The target is a bacterial dihydrofolate reductase: MSHLKITLIVAAAENNVIGKDNQMPWHLPNDFKYFKKNTLEHSVIMGRKTFEAIGKALPDRRNIVISRNQDFHHPDVDTANSLQEAILYCRDEREVFVIGGANIYEQTLPFAHKVLLTRVHTTIEGDAVFPVLNPEEWALESEEKHFADDRHAFDYTFQIFNRK

The starting binder is a nanobody, numbered sequentially along its chain: QVQLVESGGRLVQTGGSLRLSCAASGDTSSLDNMGWFRQAPGKEREFVAAISLSSGSAYYADSVAGRFTISRDNAKNTVALQMNSLKPEDTAIYYCAAVTKDGDRGYWDYWGQGTQVTVSS

Predicted structure:
């Protein structure tokens, strides 16, 4: 537990929108590759609505789904009834990734050590938002700008934030 | 590219049954899972059911568990949603959706145009 790093990984628009109607508002293949590269062979923690929105268990990762409904079962996931139980499942690991949704990000942020934020350079309407990272608590470590192309409708920047 | 075409939506009485079908065409070998969402007027679109095309594992929203069954026919690239014990609350536009094998945070990549289901009291 004392050495477990809790990392949030998220793609968000300029207004912090991360989703609408159980959809990601954009299609960014390179962000999907970035997500996979960072999370592969690690545990991923998500809320039940995020599991439903993703549409599958992510291969080659331990999928932990938070649901307070005791009847929720899926053969390819571990079910936790709280964020704390989900984190406890990972107590002997070096790093765990929290992949959403909005409520789970908000609950986890006070305990998180790192945020991998893909900033999508557009403003879009949506009902799910990522919490604002307070610059007094979070420092930008690095960023890598990418431009729109024939497969990406928007510019996007991979940002890494660390807790100060 | 993949196209999804839903069929089977209609008016039915409370307690009745209805079967929806979704046919996938195009690059269907790229698909991993298919599923159903629904949207009632003035409400958010909500998850209904999903099935793995490779394993046949299925899961359901709590509101439909025990009443709805999703099934697949990989030879025809179709999924079906058998809806039993229908309630007025099931009234919605039902959308077929699919997620690809390459989509690694895998938000549903393809969506059908929807089929209207209306359950009268």
């Amino acid at each position: 537990m004392s050495h477990l790093k809790i990392t949030l990984i998220v793609a968000a628009a300029e207004n912090n929108v991360i989703g609408k109607d159980n959809q990601m508002p954009w299609h960014l293949p390179n962000d999907f590759k970035y997500f996979k590269k960072n999370t592969l062979e690690h545990s991923v923690i998500m809320g039940r609505k995020t599991f439903e929105a993703i549409g599958k268990a992510l291969p080659d990762r331990r999928n932990i789904v938070i649901s307070r409904n005791q009847d929720f079962h899926h053969p390819d996931v571990d079910t936790a009834n709280s964020l704390q139980e989900a984190i406890l499942y990972c107590r002997d690991e070096r790093e765990v990734f929290v992949i959403g949704g909005a409520n789970i990000y908000e609950q986890t942020l006070p305990f998180a050590h790192k945020v991998l934020l893909t900033r999508v350079h557009t403003t879009i309407e949506g009902d799910a938002v990522f919490p604002v990272l307070n610059p007094e608590e979070w420092a930008l470590e690095s960023e890598e700008k990418h431009f729109a192309d024939d497969r990406h409708a928007f510019d996007y920047t991979f940002q890494i934030f660390n807790r100060k | 590219q993949v196209q999804l075409v839903e069929s089977g939506g209609r008016l039915v009485q409370t307690g009745g049954s209805l079967r929806l079908s979704c046919a996938a065409s195009g690059d269907t070998s790229s698909l991993d899972n298919m599923g159903w969402f629904r949207q009632a007027p003035g409400k958010e679109r909500e998850f209904v059911a999903a099935i793995s095309l490779s394993s046949g594992s299925a899961y359901y929203a709590d509101s439909v568990a025990g009443r709805f069954t999703i099934s697949r026919d990989n030879a025809k690239n179709t999924v079906a949603l058998q809806m039993n014990s229908l309630k007025p609350e099931d009234t919605a536009i039902y959308y077929c959706a699919a997620v690809t094998k390459d989509g690694d945070r895998g938000y549903w990549d393809y969506w059908g145009q929807g089929t209207q289901v209306t359950v009268s009291s």

The site centers on the target's R48–I54 helix and the following loop, which holds G55 and K56. The nanobody's CDR3 reaches across to target M24, F35, K36 and R61, while CDR2 rests against target F51 and H74. All structures and binding outcomes here are computed, and none has been measured.

## Candidate 1: N33K/G106D

Would N33K/G106D tighten or loosen the grip on the target? Loosen it sharply, the prediction says.

Binder N33 in CDR1 hydrogen-bonds to the backbone of target G55, and G106 in CDR3 just grazes target I54. The variant has no reliable pose. Charges may fit these spots poorly, but either substitution could be responsible.

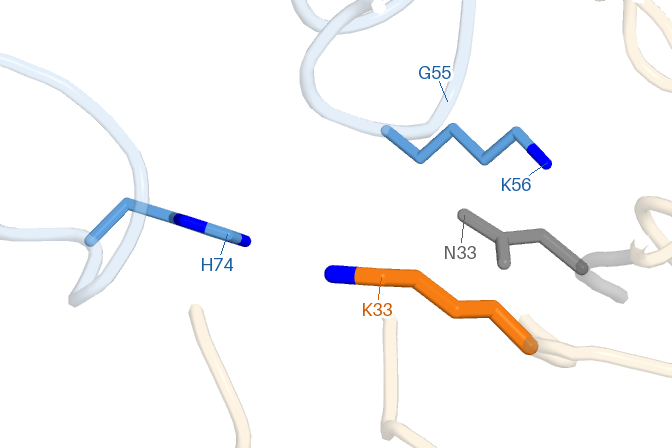
N33K near target G55, K56 and H74, with the old side chain gray, the new one orange and target residues blue. The close-ups each come from a single predicted structure, whose polar contacts are dashed; only those that persist from model to model count as bonds in the text.

## Candidate 2: Y59N/G103D

Would a Y59N/G103D variant lose grip? No, its predicted grip stays about the same.

In CDR2, the smaller N59 keeps tyrosine's contact with target H74 but loses F51. In CDR3, D103 makes the same backbone hydrogen bond to target K56 as glycine. The changes may be minor or may cancel out, and the starting design stays.

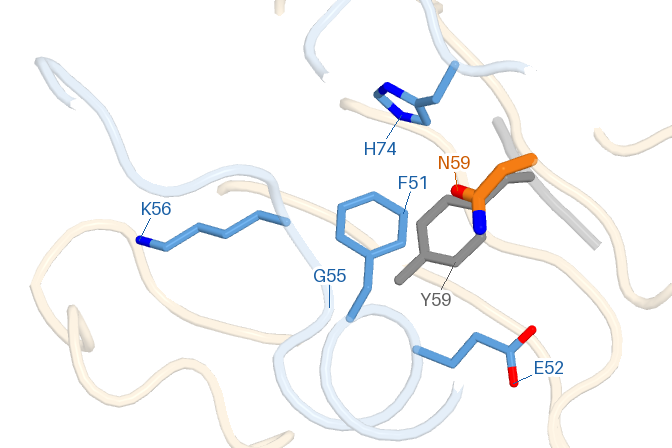
Y59N beside target F51 and H74.

## Candidate 3: Y59W/D104E

Does Y59W/D104E bind about as well as the best design so far? No, it is predicted to bind better.

Binder W59 lies against target F51 and H74, as tyrosine did. E104 in CDR3 keeps aspartate's contact with target K36 and salt bridge to R61. Since the partners are unchanged, the contacts don't explain the gain, though a broader ring or longer acid might fit more snugly. Both substitutions carry forward.

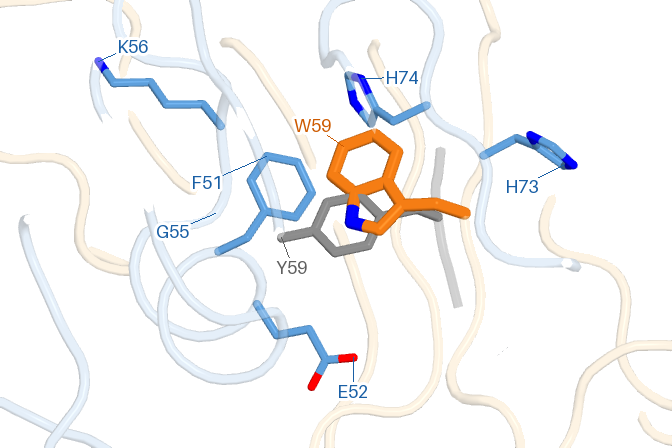
Y59W beside target F51, G55 and H74.

## Candidate 4: G103D/G106P

Is G103D/G106P a better binder than the best design so far? Yes, it is expected to bind better.

Both binder glycines only brush the target. D103 now hydrogen-bonds to target H27, rests on F32 and bonds through its backbone to K56. P106 settles against target A53 and I54 and forms a backbone-to-backbone hydrogen bond with M24. Replacing flexible glycines may also steady CDR3. The pair shares the credit and carries forward.

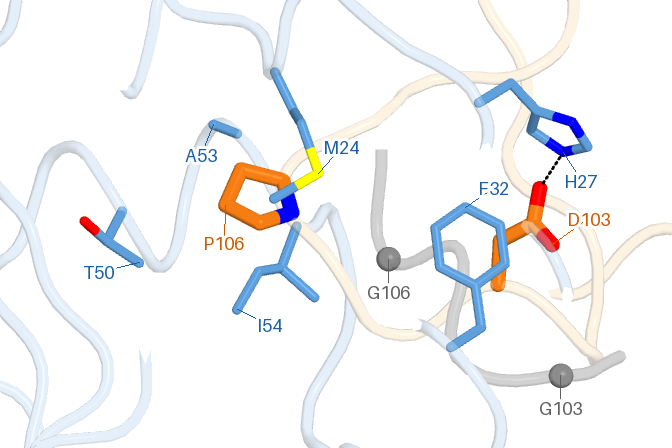
G106P and G103D near target M24, H27, F32, A53 and I54, with the old binder laid onto the new pose.

## Candidate 5: Y107R

Would Y107R tighten or loosen the grip? Tighten it, according to the prediction.

Y107 in CDR3 touches target Q23, W26, H27 and F32. Arginine lies against M24 and H27 instead, keeping the backbone bond to target A53, and the neighboring binder P106 gains contact with M24. No salt bridge appears, so the benefit may come from a flexible chain fitting this loop better than a ring. Y107R joins the best design so far.

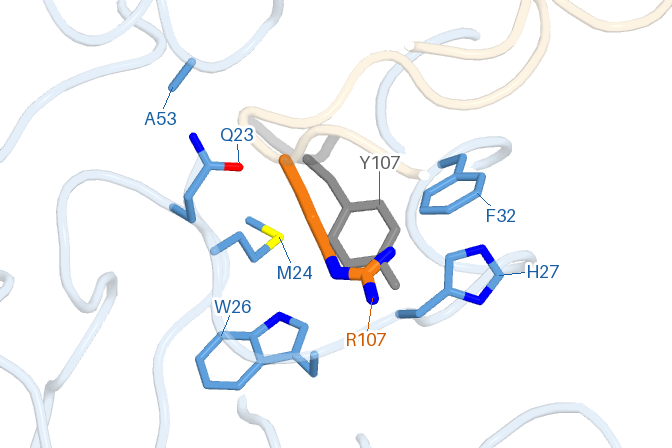
Y107R among target Q23, M24, W26, H27, F32 and A53.

## Candidate 6: D103S/R105Q

Would D103S/R105Q cost the binder some grip? Yes, a great deal in the model.

R105 in CDR3 stretches along target M24, F32 and F35 and forms a salt bridge with D31. The shorter, neutral glutamine keeps only F32. Binder S103 retains the backbone bond to target K56 but leaves F32. The lost salt bridge is a plausible cause, though it is not tested alone.

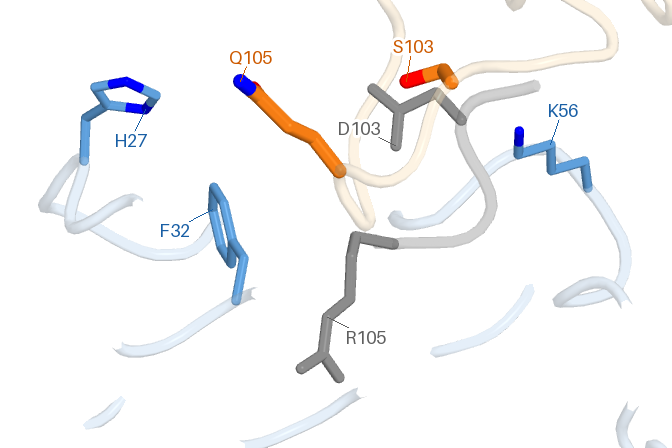
R105Q and D103S near target H27, F32 and K56, with the old binder laid onto the new pose.

## Candidate 7: W59G/P106I

Is W59G/P106I roughly a match for the best design so far? No, its predicted binding is far weaker.

Glycine removes the ring covering target F51, G55 and H74. Isoleucine replaces the compact proline against target M24, A53 and I54. No dependable pose emerges, perhaps because two separate patches are disturbed at once.

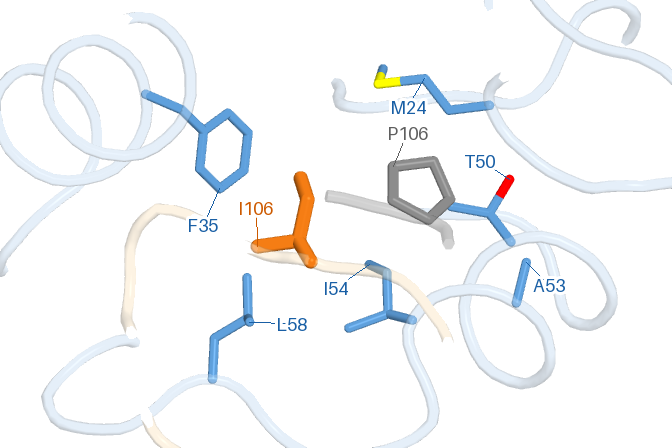
P106I near target M24, A53 and I54, with the variant laid onto the earlier design's pose.

## Candidate 8: D32Y/D102P

Does D32Y/D102P improve on the best design so far? No, it is predicted to bind far worse.

D32 in CDR1 forms a salt bridge with target K56, whereas tyrosine finds no lasting contact. Binder D102 hardly meets the target and P102 makes no stable contact, but proline could still bend CDR3 unfavorably. Either the missing charge or the altered loop might account for the drop.

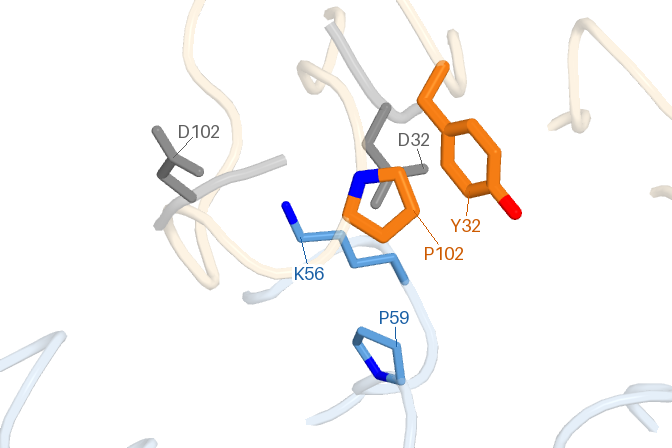
D32Y and D102P near target K56 and P59.

## Candidate 9: E104F

Would E104F strengthen or weaken the hold? Weaken it greatly, by the prediction.

Binder E104 lies against target F35, K36 and L58 and pairs with R61. Phenylalanine sits against target F32, K33 and K36 and cannot form that salt bridge. Binder D103 picks up one with target K36, evidently without making up the loss. This single substitution suggests that position 104 needs its acid.

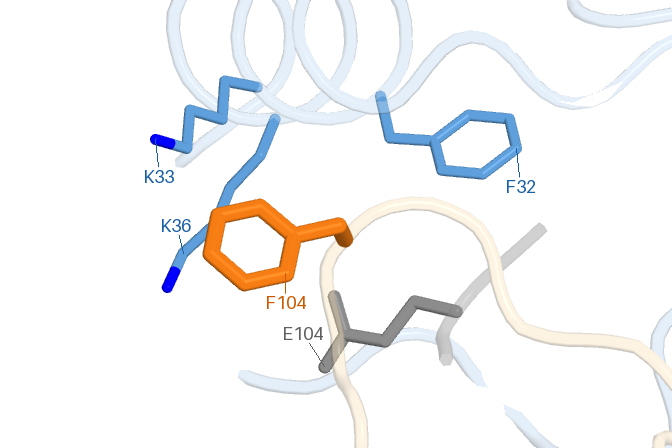
E104F beside target F32, K33 and K36, with the old binder laid onto the new pose.

## Candidate 10: R105Y/D109Y

If R105Y/D109Y were made, would its grip slip? Yes, the computed grip is much looser.

Binder Y105 touches target H27 and F32 and hydrogen-bonds to R151, but gives up M24, F35 and the salt bridge to D31. In CDR3, Y109 loses aspartate's faint contact with target H27. The larger contact changes point toward position 105, though the effects cannot be separated.

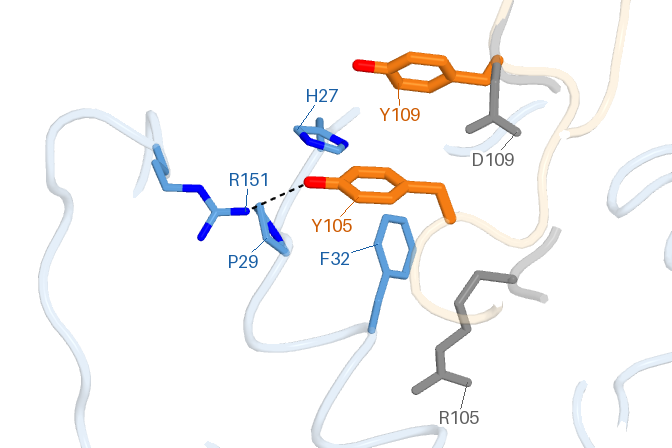
R105Y and D109Y near target H27, F32 and R151, with the old binder laid onto the new pose.

## Candidate 11: E104F/R107Y

Do E104F/R107Y and the best design so far bind about equally? No, the variant is expected to bind far worse.

Binder F104 again loses the bridge to target R61. The restored Y107 touches target F32, without arginine's M24 and H27 contacts or backbone bond to A53. E104F alone already brings a large predicted loss, so this adds little about position 107.

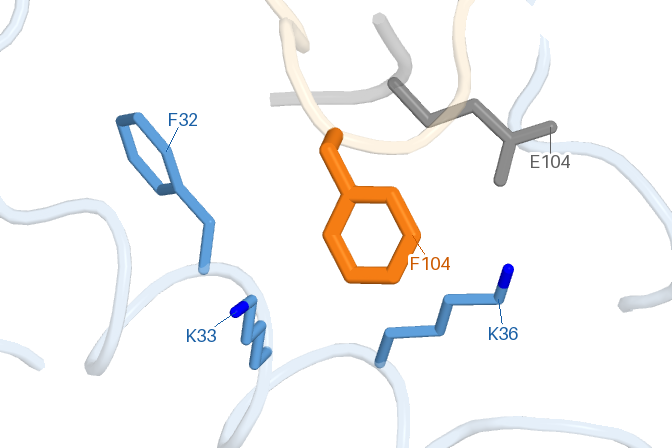
E104F near target F32, K33 and K36, with the old binder laid onto the new pose.

## Candidate 12: D32T/E104Y

Is D32T/E104Y the better binder? No, it falls far behind in the prediction.

Binder T32 only skims target K56, and Y104 lies against target F32 and K33, so both salt bridges are gone. The backbone bonds from binder D103 and P106 also disappear. Tyrosine's hydroxyl seems no replacement for a negative charge, although D32T may contribute.

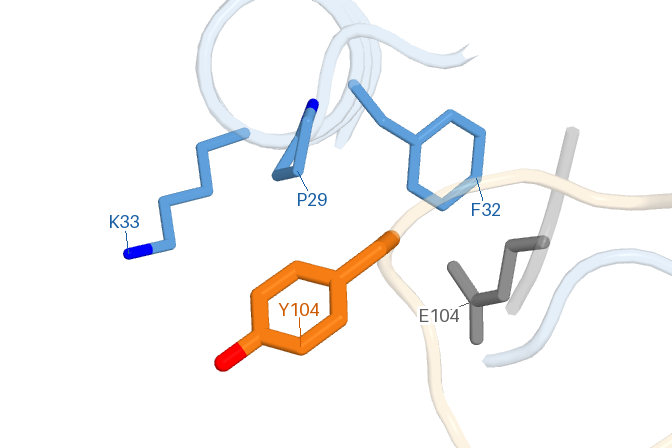
E104Y near target P29, F32 and K33, with the old binder laid onto the new pose.

## Candidate 13: D32Q/S57A

Would D32Q/S57A firm up or relax the grip? Relax it, in the model.

Binder Q32 still touches target K56 but has no charge to pair with it. In CDR2, A57 rests on target P75 just as serine does. The missing salt bridge is the likelier explanation, consistent with the other neutral replacements at position 32.

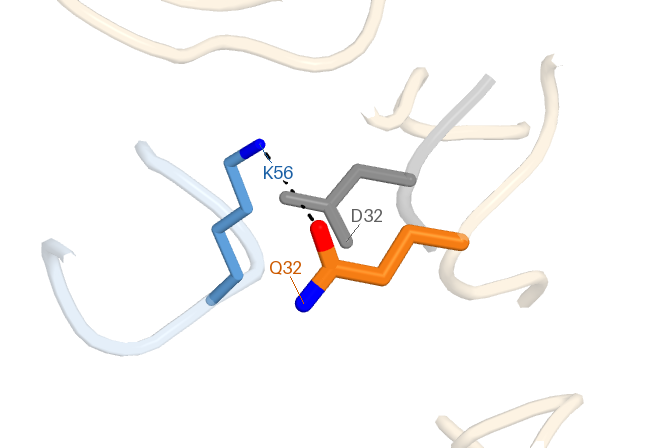
D32Q beside target K56.

## Candidate 14: V99Y

Would a V99Y variant lose its hold? Yes, its predicted hold is far weaker.

V99 in CDR3 sits against target G55, where the lack of a side chain lets the binder come close. With tyrosine, no credible pose is found. The ring is probably too large for this spot.

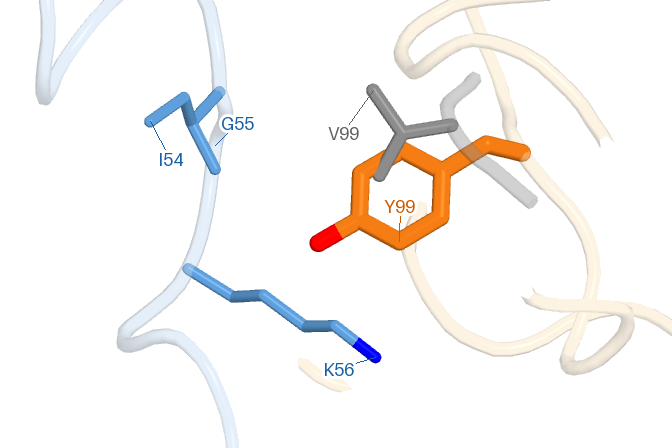
V99Y near target I54, G55 and K56.

## Candidate 15: W59Y/R105P

Is W59Y/R105P on a par with the best design so far? No, it is modelled as binding far worse.

Binder Y59 keeps target F51 and H74 and trades G55 for F72. P105 retains only target F32, losing M24, F35 and the D31 salt bridge. Tyrosine works at 59 in the starting pose, so the proline is the stronger suspect.

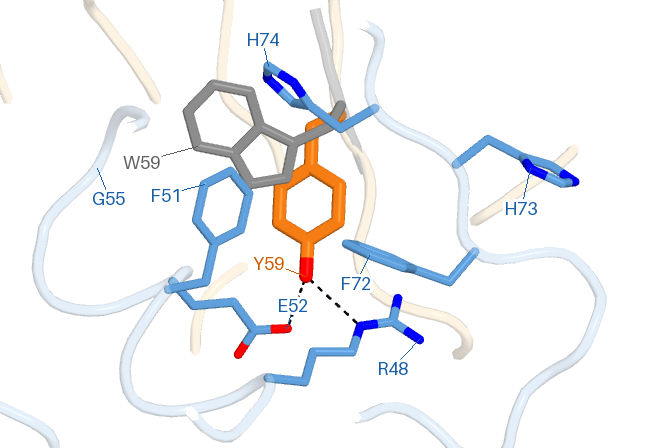
W59Y beside target F51, G55, F72 and H74.

## Candidate 16: P106V/D109E

Does P106V/D109E outdo the best design so far? No, it is predicted to bind worse.

Binder V106 touches target I54 and L58 but loses A53 and M24, including the backbone bond. E109 makes no lasting contact, where aspartate had very little. Valine is hydrophobic too, so proline's backbone shape may be what is missing.

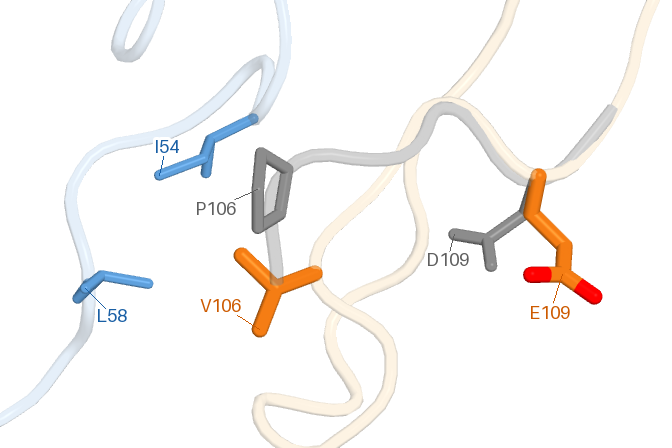
P106V and D109E with target I54 and L58, the old binder laid onto the new pose.

## Candidate 17: N33D/D102N

Would N33D/D102N tighten or loosen the grip? Loosen it considerably, the prediction says.

Binder N33 hydrogen-bonds to the backbone of target G55 and touches K56, while D102 is peripheral. The variant yields no trustworthy pose. Aspartate has asparagine's shape but cannot donate a side-chain hydrogen bond, which may matter here, though D102N could also play a part.

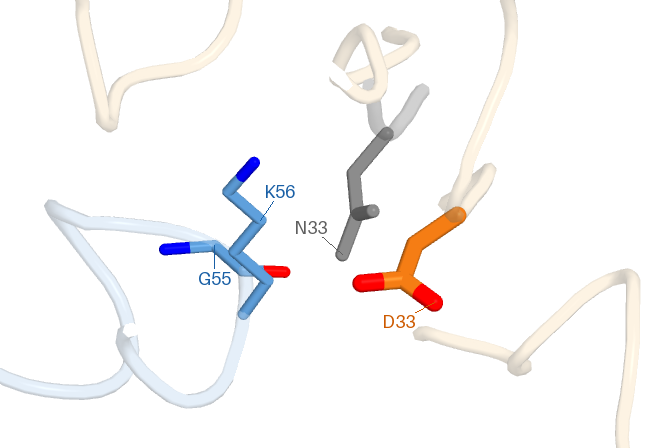
N33D near target G55 and K56.

## What this target wants

The best design overall is candidate 5, which carries Y59W/G103D/D104E/G106P/Y107R. It is predicted to bind far better than the start, with a confidently modelled interface: QVQLVESGGRLVQTGGSLRLSCAASGDTSSLDNMGWFRQAPGKEREFVAAISLSSGSAWYADSVAGRFTISRDNAKNTVALQMNSLKPEDTAIYYCAAVTKDDERPRWDYWGQGTQVTVSS

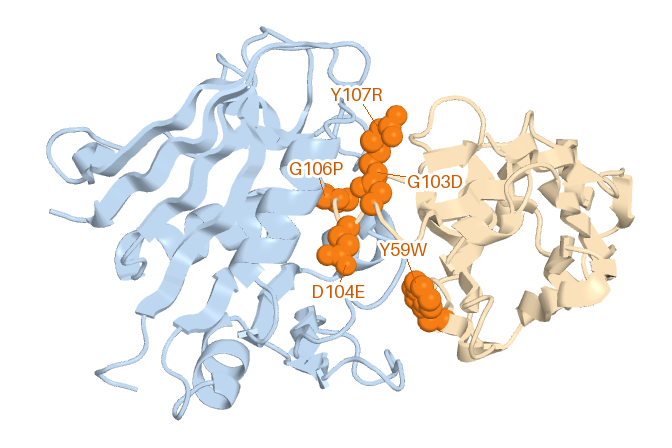
The final complex, with the target pale blue, the binder pale orange and side chains that differ from the start as orange spheres.

The predictions favor a close fit around target G55 and K56. Binder N33 and a compact V99 meet G55, while the backbones of T100, K101 and D103 bond to K56. Binder W108 bonds to the backbone of target E52 and A53, and framework D62 pairs with target R48, though neither is varied here.

They also favor matched charges: acids at binder 32 and 104 for target K56 and R61, and arginine at 105 for target D31. Arginine at 107, along target M24 and H27, is preferred to tyrosine. Tryptophan at 59 over target F51 and H74, aspartate at 103 against F32, and proline at 106 against M24, A53 and I54 round out the interface, each supported only by paired substitutions.

The clearest things to avoid are a bulky ring at binder 99 and an aromatic in place of the acid at 104. With less certainty, the predictions also disfavor removing the charge at 32 or 105, adding one at 33, and replacing the proline at 106.